# Changes to a minibinder against a Sesamum alatum Myb/SANT-like protein

The target was the Myb/SANT-like domain-containing protein from Sesamum alatum.

Target sequence: MTRSNPSPNEKAVTKACWNYVPKPPPSPPSQQKHLYTPIWTPAHDQCFIDALWDKAMDGTFTGDSVSSYEAVKQATEIVNLVMKEAFSVDANYNRYIKLRERFETFSFLISCPEVNWDRWENILHAPEEFWEDVSERFPIAKAYEHAGEPNFTALRGIFQGCRPSSSKKINTNGSSGSSEKIGSHRR

Starting binder: MATIEELDEMFDNVEDEAEAKETYEAAADFLDANPDAFGEDPRTVIKITENMEKIKKIMRALQ

This is the structural model for those sequences.
């Protein structure tokens, strides 16, 4: 076996990404405008996403509106501490809704037969006509024309694994819960 | 498709970018084929996901 374990310096680099490090390499300018704002950078996004995923893992976040708000409240405290910010819980709940929209839109895009996703480079290849058509229906899809979702694995951990699939089973039309969170509750 | 044990061995034996890409794709295929694991076995999903990001970051750092 000639492969070595990551060195302590490589592990330290990974930990530094958790504390505050811009995502390498930088996103295309068009993606940055769609996913981020001047006050909500890729580093804020990653910090918040990682905090939410941690809450999904410990079972306190089941995807209903009460547990989602509590998870967002706790993740907001972490972002404010780590990033030296003072975001309100309501502002970050709006970010949470946007994260769900990103997860659902990107999941849709990679399911389309017109789309070839290079998972290693995280690039979507599709005809220009596809992008024109899909962006009319889902404006956020413009973010993914030149680069895939930068946090898709973590968003799967938050939304795919901890989604209340059993709640959807209880509610045969489960779409109302998901639609309500995306379309109705902008808090 | 690789098993969890086979994935662990592949992650341990990555020596270059081609092997890293192959291992990454095998792990991604496993996660795609096992969507229920995200709710039923989240610790395993997290371990695989962390290893996928780790080999990618290591390969970038070596450039």
């Amino acid at each position: 076996m000639t492969r070595s374990n990551p060195s302590p310096n490589e592990k330290a680099v990974t930990k530094a990404c958790w504390n505050y490090v811009p995502k390498p390499p930088p996103s295309p300018p068009s993606q940055q405008k769609h996913l981020y704002t001047p006050i909500w950078t890729p580093a804020h996004d990653q910090c918040f996403i990682d905090a939410l995923w941690d809450k999904a893992m410990d079972g306190t976040f089941t995807g209903d509106s009460v547990s989602s708000y509590e998870a967002v409240k706790q993740a907001t405290e972490i972002v404010n501490l780590v990033m030296k910010e003072a975001f309100s819980v309501d502002a970050n709940y709006n970010r949470y809704i946007k994260l769900r929209e990103r997860f659902e839109t990107f999941s849709f895009l990679i399911s389309c037969p017109e789309v070839n996703w290079d998972r290693w480079e995280n690039i979507l290849h599709a005809p220009e006509e596809f992008w024109e058509d899909v962006s009319e229906r889902f404006p956020i899809a413009k973010a993914y024309e030149h680069a895939g979702e930068p946090n898709f694995t973590a968003l799967r951990g938050i939304f795919q694994g901890c989604r209340p699939s059993s709640s959807k089973k209880i509610n045969t039309n489960g779409s109302s819960g998901s639609s309500e969170k995306i379309g109705s509750h902008r808090r | 498709m690789a098993t969890i044990e086979e994935l662990d061995e592949m992650f341990d034996n990555v020596e270059d970018e081609a092997e890293a890409k192959e291992t990454y794709e095998a792990a991604a295929d496993f996660l795609d084929a096992n969507p229920d694991a995200f709710g039923e076995d989240p610790r395993t999903v997290i371990k695989i996901t962390e290893n996928m990001e780790k080999i990618k970051k290591i390969m970038r750092a070596l450039q």

All structures and outcomes below, whether higher, lower or level, are estimates from computation rather than measurements.

## Trial 1: V14F and E25M

Binder loop residue V14 had no stable target contact, while E25 in helix 2 formed a salt bridge with target R119. In silico, the variant underperformed the parent, the best design so far, which was kept. F14 reached target W18, but M25 merely lay against R119, and in the shifted pose binder Y24, A28 and D29 lost that arginine. This loss may have outweighed the new aromatic contact.

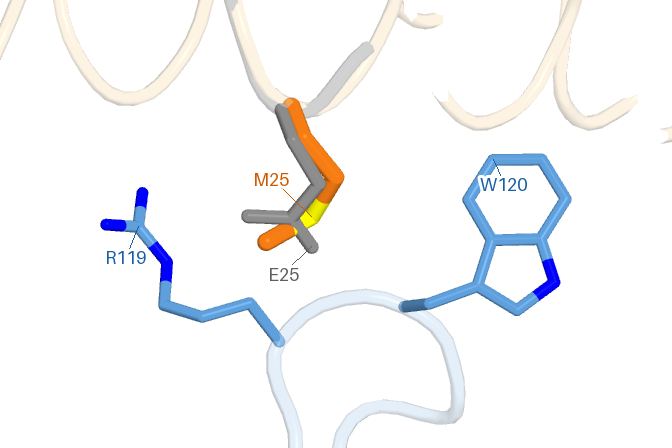
E25M near target R119 and W120, with the old side chain gray, the new one orange and target residues blue. Each close-up shows one of several predicted models, with close polar atoms joined by dashes; the text counts only contacts that most of the models share.

## Trial 2: I46K

I46, in binder helix 4, rested on target W53 and M57. With lysine there, the modelled interface improved, and the change was carried forward. The pose shifted, and K46 kept this packing while adding a salt bridge to target D54. Lysine probably suits the site because its hydrocarbon stem covers nonpolar surface while its charged tip reaches the acid.

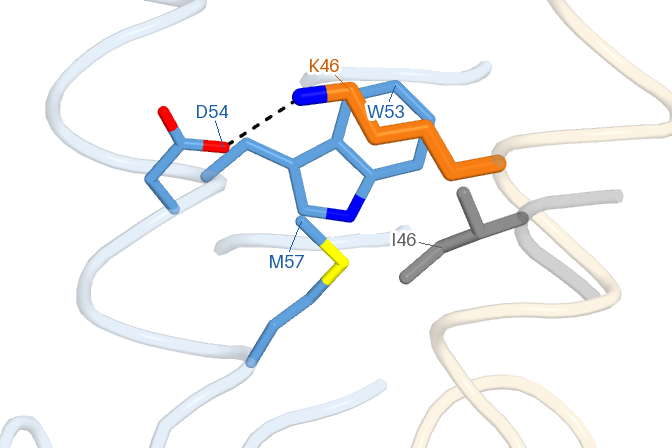
I46K with target W53, D54 and M57.

## Trial 3: V45A

The neighbouring binder residue, V45, only grazed target W53. Shortening it made the modelled interface deteriorate, so the parent stayed. A45 had no lasting contact, although binder K56 gained a hydrogen bond to the backbone of target R119. Valine's bulk may have helped more than its light touch suggested.

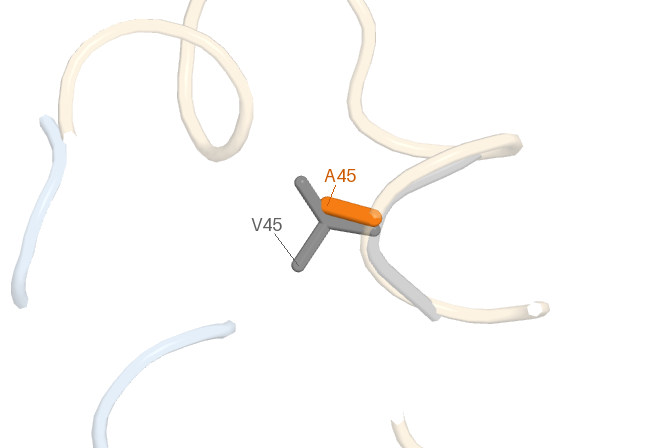
V45A, with no target residue close enough to draw.

## Trial 4: A20L and F38Y

Binder A20 in helix 2 brushed target W120, and F38 in helix 3 lay across target T153, R156 and G157. The pair underperformed by a wide margin in silico and was dropped. L20 remained marginal, while Y38 kept the packing and added a hydrogen bond to R156. The pose moved, creating contacts elsewhere but separating binder Y24 from target R119. These contacts did not readily explain so large a decline.

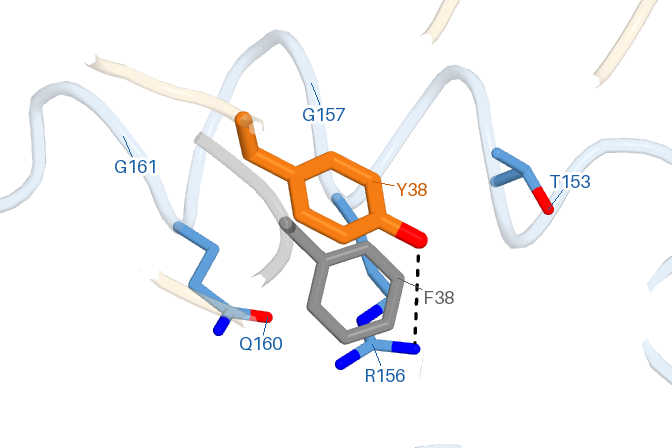
F38Y among target T153, R156, G157, Q160 and G161.

## Trial 5: P42F and K46I

In binder helix 4, P42 touched target M57, and K46 spanned target W53, M57 and D54. The modelled interface deteriorated sharply, leaving the parent in place. In a shifted pose, F42 still met M57, but I46 retained only W53. Losing the salt bridge probably hurt, though the bulky phenylalanine may also have contributed.

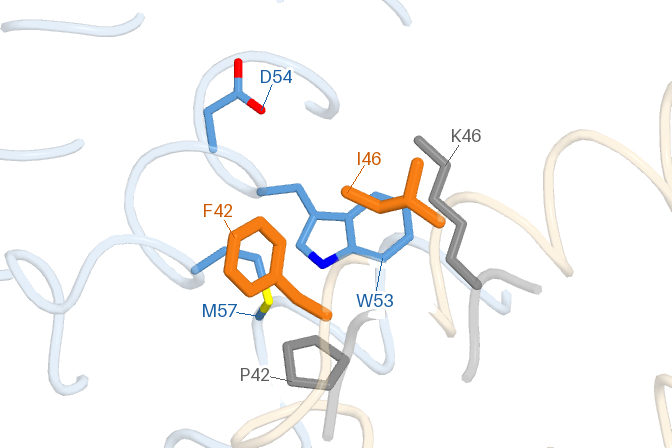
K46I and P42F beside target W53, D54 and M57.

## Trial 6: A28P and K56I

Binder A28 sat against target R119, while K56 lay along target W120 and hydrogen-bonded to its backbone. This variant underperformed severely in silico and was discarded. No reliable binding pose emerged, so new contacts could not be assigned. Proline can disrupt a helix, and isoleucine cannot make lysine's side-chain hydrogen bond, so either could have been responsible.

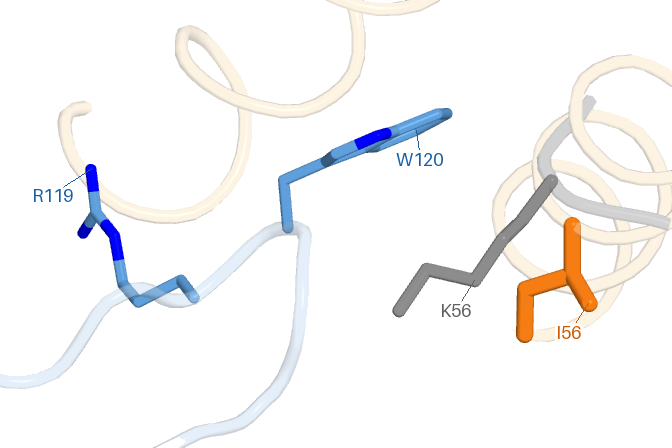
K56I laid onto the earlier design's pose, with target R119 and W120.

## Trial 7: K46I and K57E

Binder K46 paired with target D54 and covered W53 and M57, whereas K57, further along helix 4, had no persistent contact. The modelled interface deteriorated, and neither change was kept. The pose shifted: I46 held the packing without the salt bridge, E57 met target P22, and binder T49 left W53. The result again suggested a preference for positive charge at 46, although K57E was not tested alone.

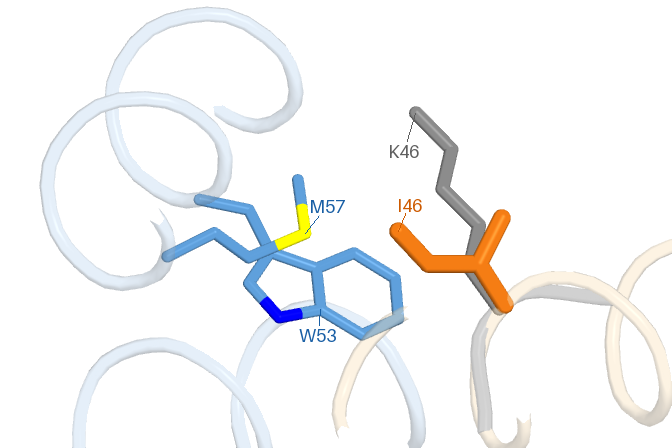
K46I with target W53 and M57.

## Trial 8: Y24N

Y24, in binder helix 2, leaned on target R119 and W120. Asparagine underperformed it in silico, so tyrosine stayed. N24 touched only W120, probably because a small amide could not cover both side chains as a ring could.

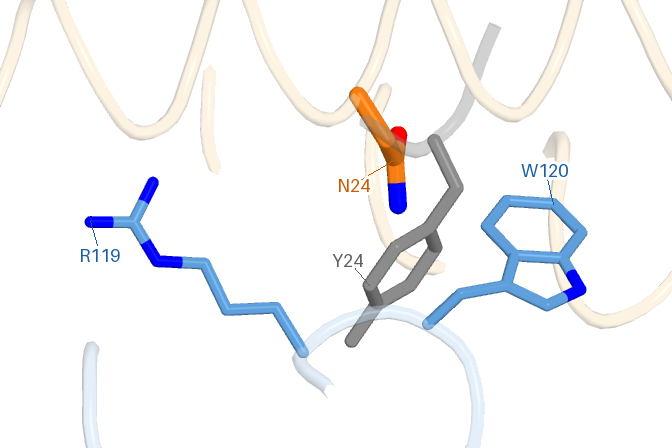
Y24N beside target R119 and W120.

## Trial 9: Y24H

The same binder tyrosine, lying against target R119 and W120, became histidine. The variant was level with the parent in silico and was not adopted. H24 preserved both contacts despite a shift in pose, suggesting that a flat aromatic ring mattered more than the tyrosine hydroxyl.

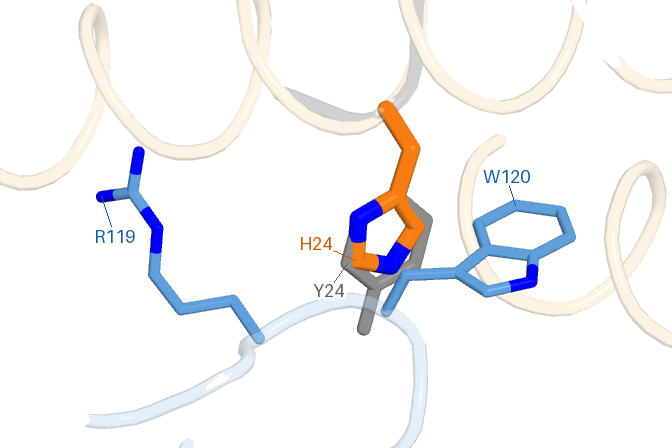
Y24H beside target R119 and W120.

## Trial 10: E25D and K46R

Binder E25 paired with target R119 but sat near the like-charged target D118; K46 engaged target W53, D54 and M57. The modelled interface was essentially unchanged, and the parent stood. D25 kept its salt bridge without the close approach to D118, and R46 reproduced lysine's contacts. Preserving charge appeared sufficient for this pair.

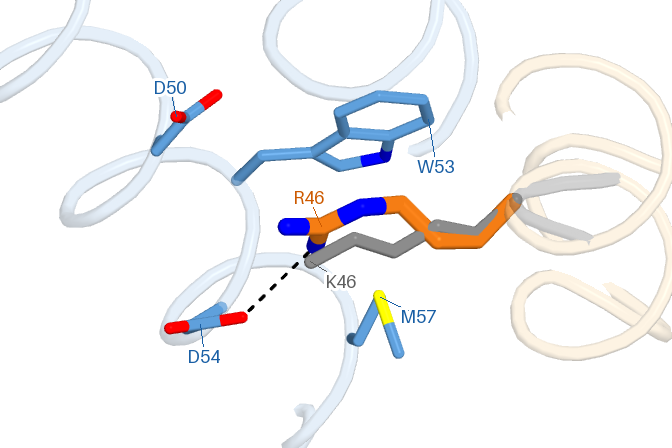
K46R with target D50, W53, D54 and M57.

## Trial 11: E19Q

E19, in binder helix 2, made no steady contact with the target. Removing its charge made little difference in silico, and the parent was retained. The pose moved, but Q19 also stayed clear of the target, which probably explained the tolerance.

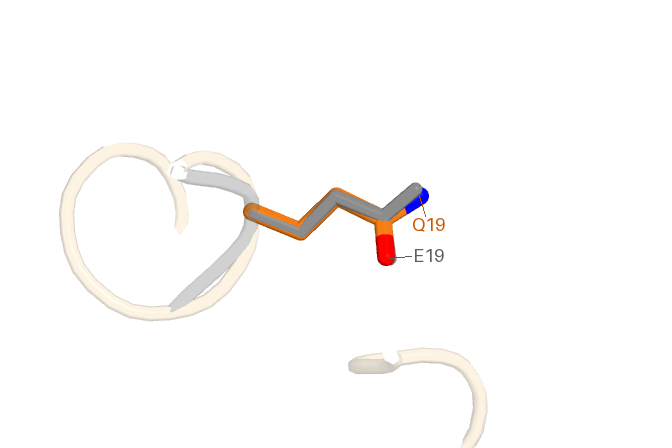
E19Q, with no target residue near enough to show.

## Trial 12: P42G and K57A

Binder P42 rested on target M57, while K57 had no regular partner. Together the changes outperformed the parent in silico, and both were carried forward. G42 only skimmed M57, and A57 settled against target P22. In the shifted pose, binder F11 reached target W18, E15 met target K11, and K46 gained a salt bridge to target D50. The smaller residues may have let the binder seat differently, though neither could be credited alone.

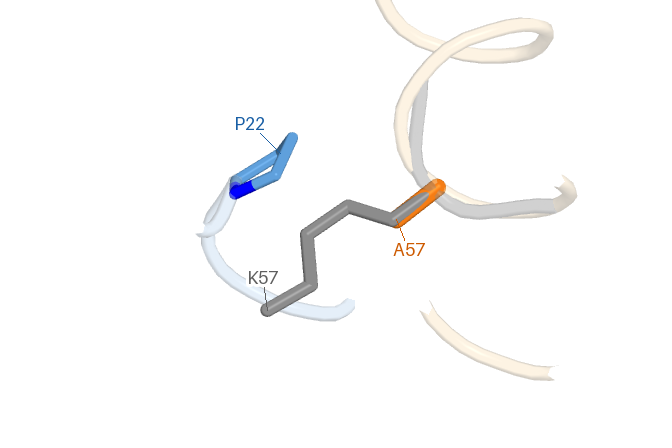
K57A next to target P22.

## Trial 13: A28L and E53D

Binder A28 contacted target R119, and E53 in helix 4 lacked a stable contact. The modelled interface held roughly steady, so the parent remained. L28 still touched R119, and D53 stayed unengaged. Binder E17 gained a hydrogen bond and packing with target W120, but Y24 and E25 lost R119, so gains and losses may have cancelled.

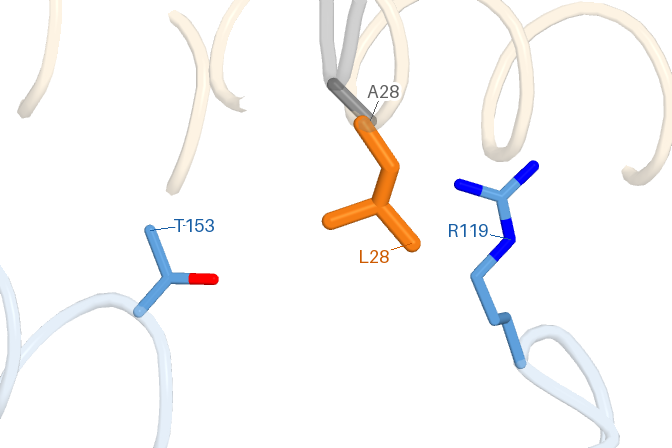
A28L with target R119 and T153.

## Trial 14: G39V and T49S

G39, in binder helix 3, lightly touched target G161, while T49 in helix 4 sat against target W53 and T153. The modelled interface improved, making this variant the parent. V39 remained peripheral, and S49 kept only T153. Binder M59 left target W120, but R43 gained a salt bridge to target D58, a possible source of the benefit.

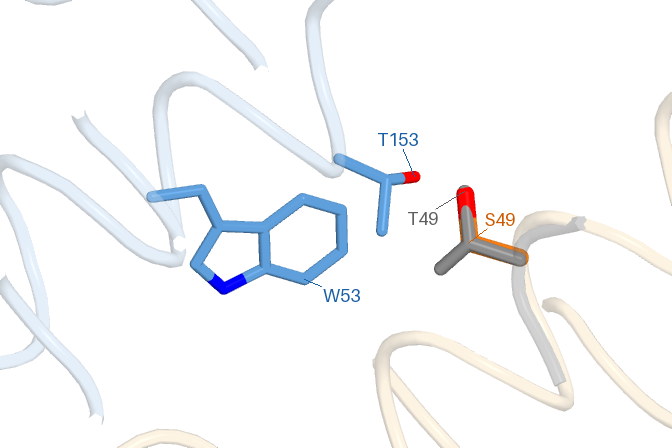
T49S near target W53 and T153.

## Trial 15: K21L and S49T

Binder K21 in helix 2 lay on target W120, and S49 touched target T153. The variant underperformed in silico and was set aside. L21 stayed on W120 and T49 regained target W53. Binder M59 returned to W120 as A20 left it, and the bridge from binder R43 to target D58 disappeared. Serine at 49 may favor that bridge, but both comparisons included another change.

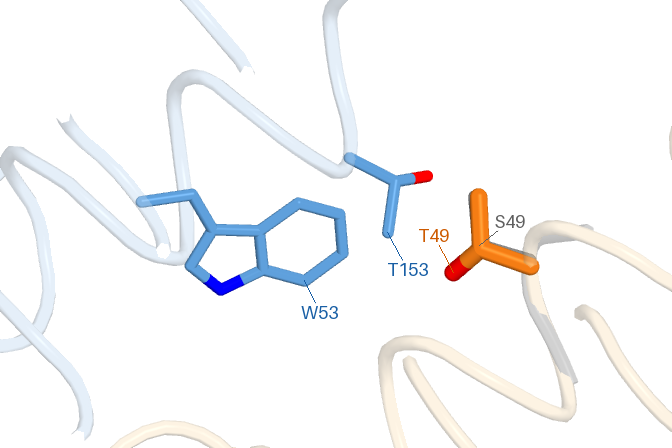
S49T near target W53 and T153.

## Trial 16: D16E and N51A

Binder loop residue D16 grazed target R3, and N51 in helix 4 touched target W18. In silico, the pair roughly matched the parent, which was kept. Neither E16 nor A51 held a contact, suggesting that the original interactions contributed little.

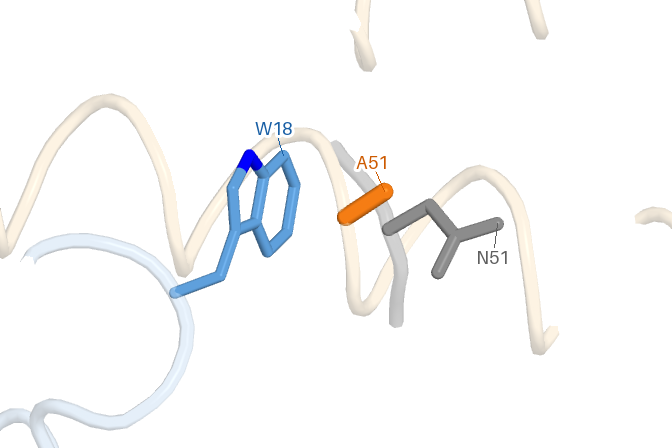
N51A near target W18.

## Trial 17: K54L

K54, in binder helix 4, lay against target W18 and hydrogen-bonded to its backbone. The modelled interface neither improved nor deteriorated appreciably, so lysine stayed. L54 packed against W18 and target P22, perhaps offsetting the loss of the hydrogen bond and of the salt bridge between binder E15 and target K11.

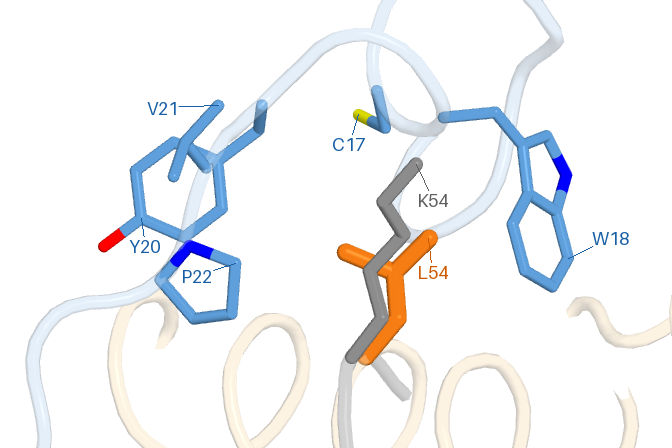
K54L among target C17, W18, Y20, V21 and P22.

## The resulting design

The best design came from trial 14 and carried G39V, P42G, I46K, T49S and K57A. It far outperformed the starting binder in silico, and its interface was predicted with confidence.

Final binder: MATIEELDEMFDNVEDEAEAKETYEAAADFLDANPDAFVEDGRTVKKISENMEKIKAIMRALQ

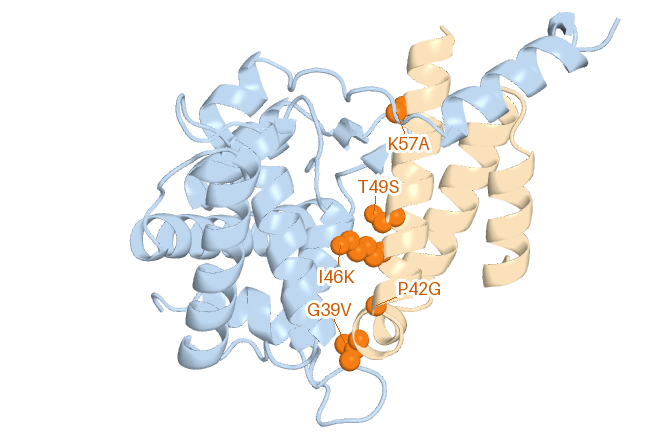
The final complex, with the target pale blue, the binder pale orange and side chains differing from the start as orange spheres.

## What the target wants from a binder

The predictions favor a long, positively charged side chain at binder 46, covering target W53 and M57 while reaching D50 and D54. Binder R43 extended this pairing to target D58, and valine was preferred to alanine at 45.

Around target R119 and W120, they favor an aromatic ring at binder 24. The best model also placed acids at 25, 29 and 32 against R119, K56 on W120, and F38 on target T153, R156 and G157. Helix 4 covered target W18 and P22, with lysine or leucine tolerated at 54. Small residues at 42, 49 and 57 were favored, though only in paired changes.

The models argue against removing the charge at binder 46 or the ring at 24. The combinations A20L with F38Y, P42F with K46I, and A28P with K56I fared worst, and extra contacts alone did not ensure stronger predicted binding.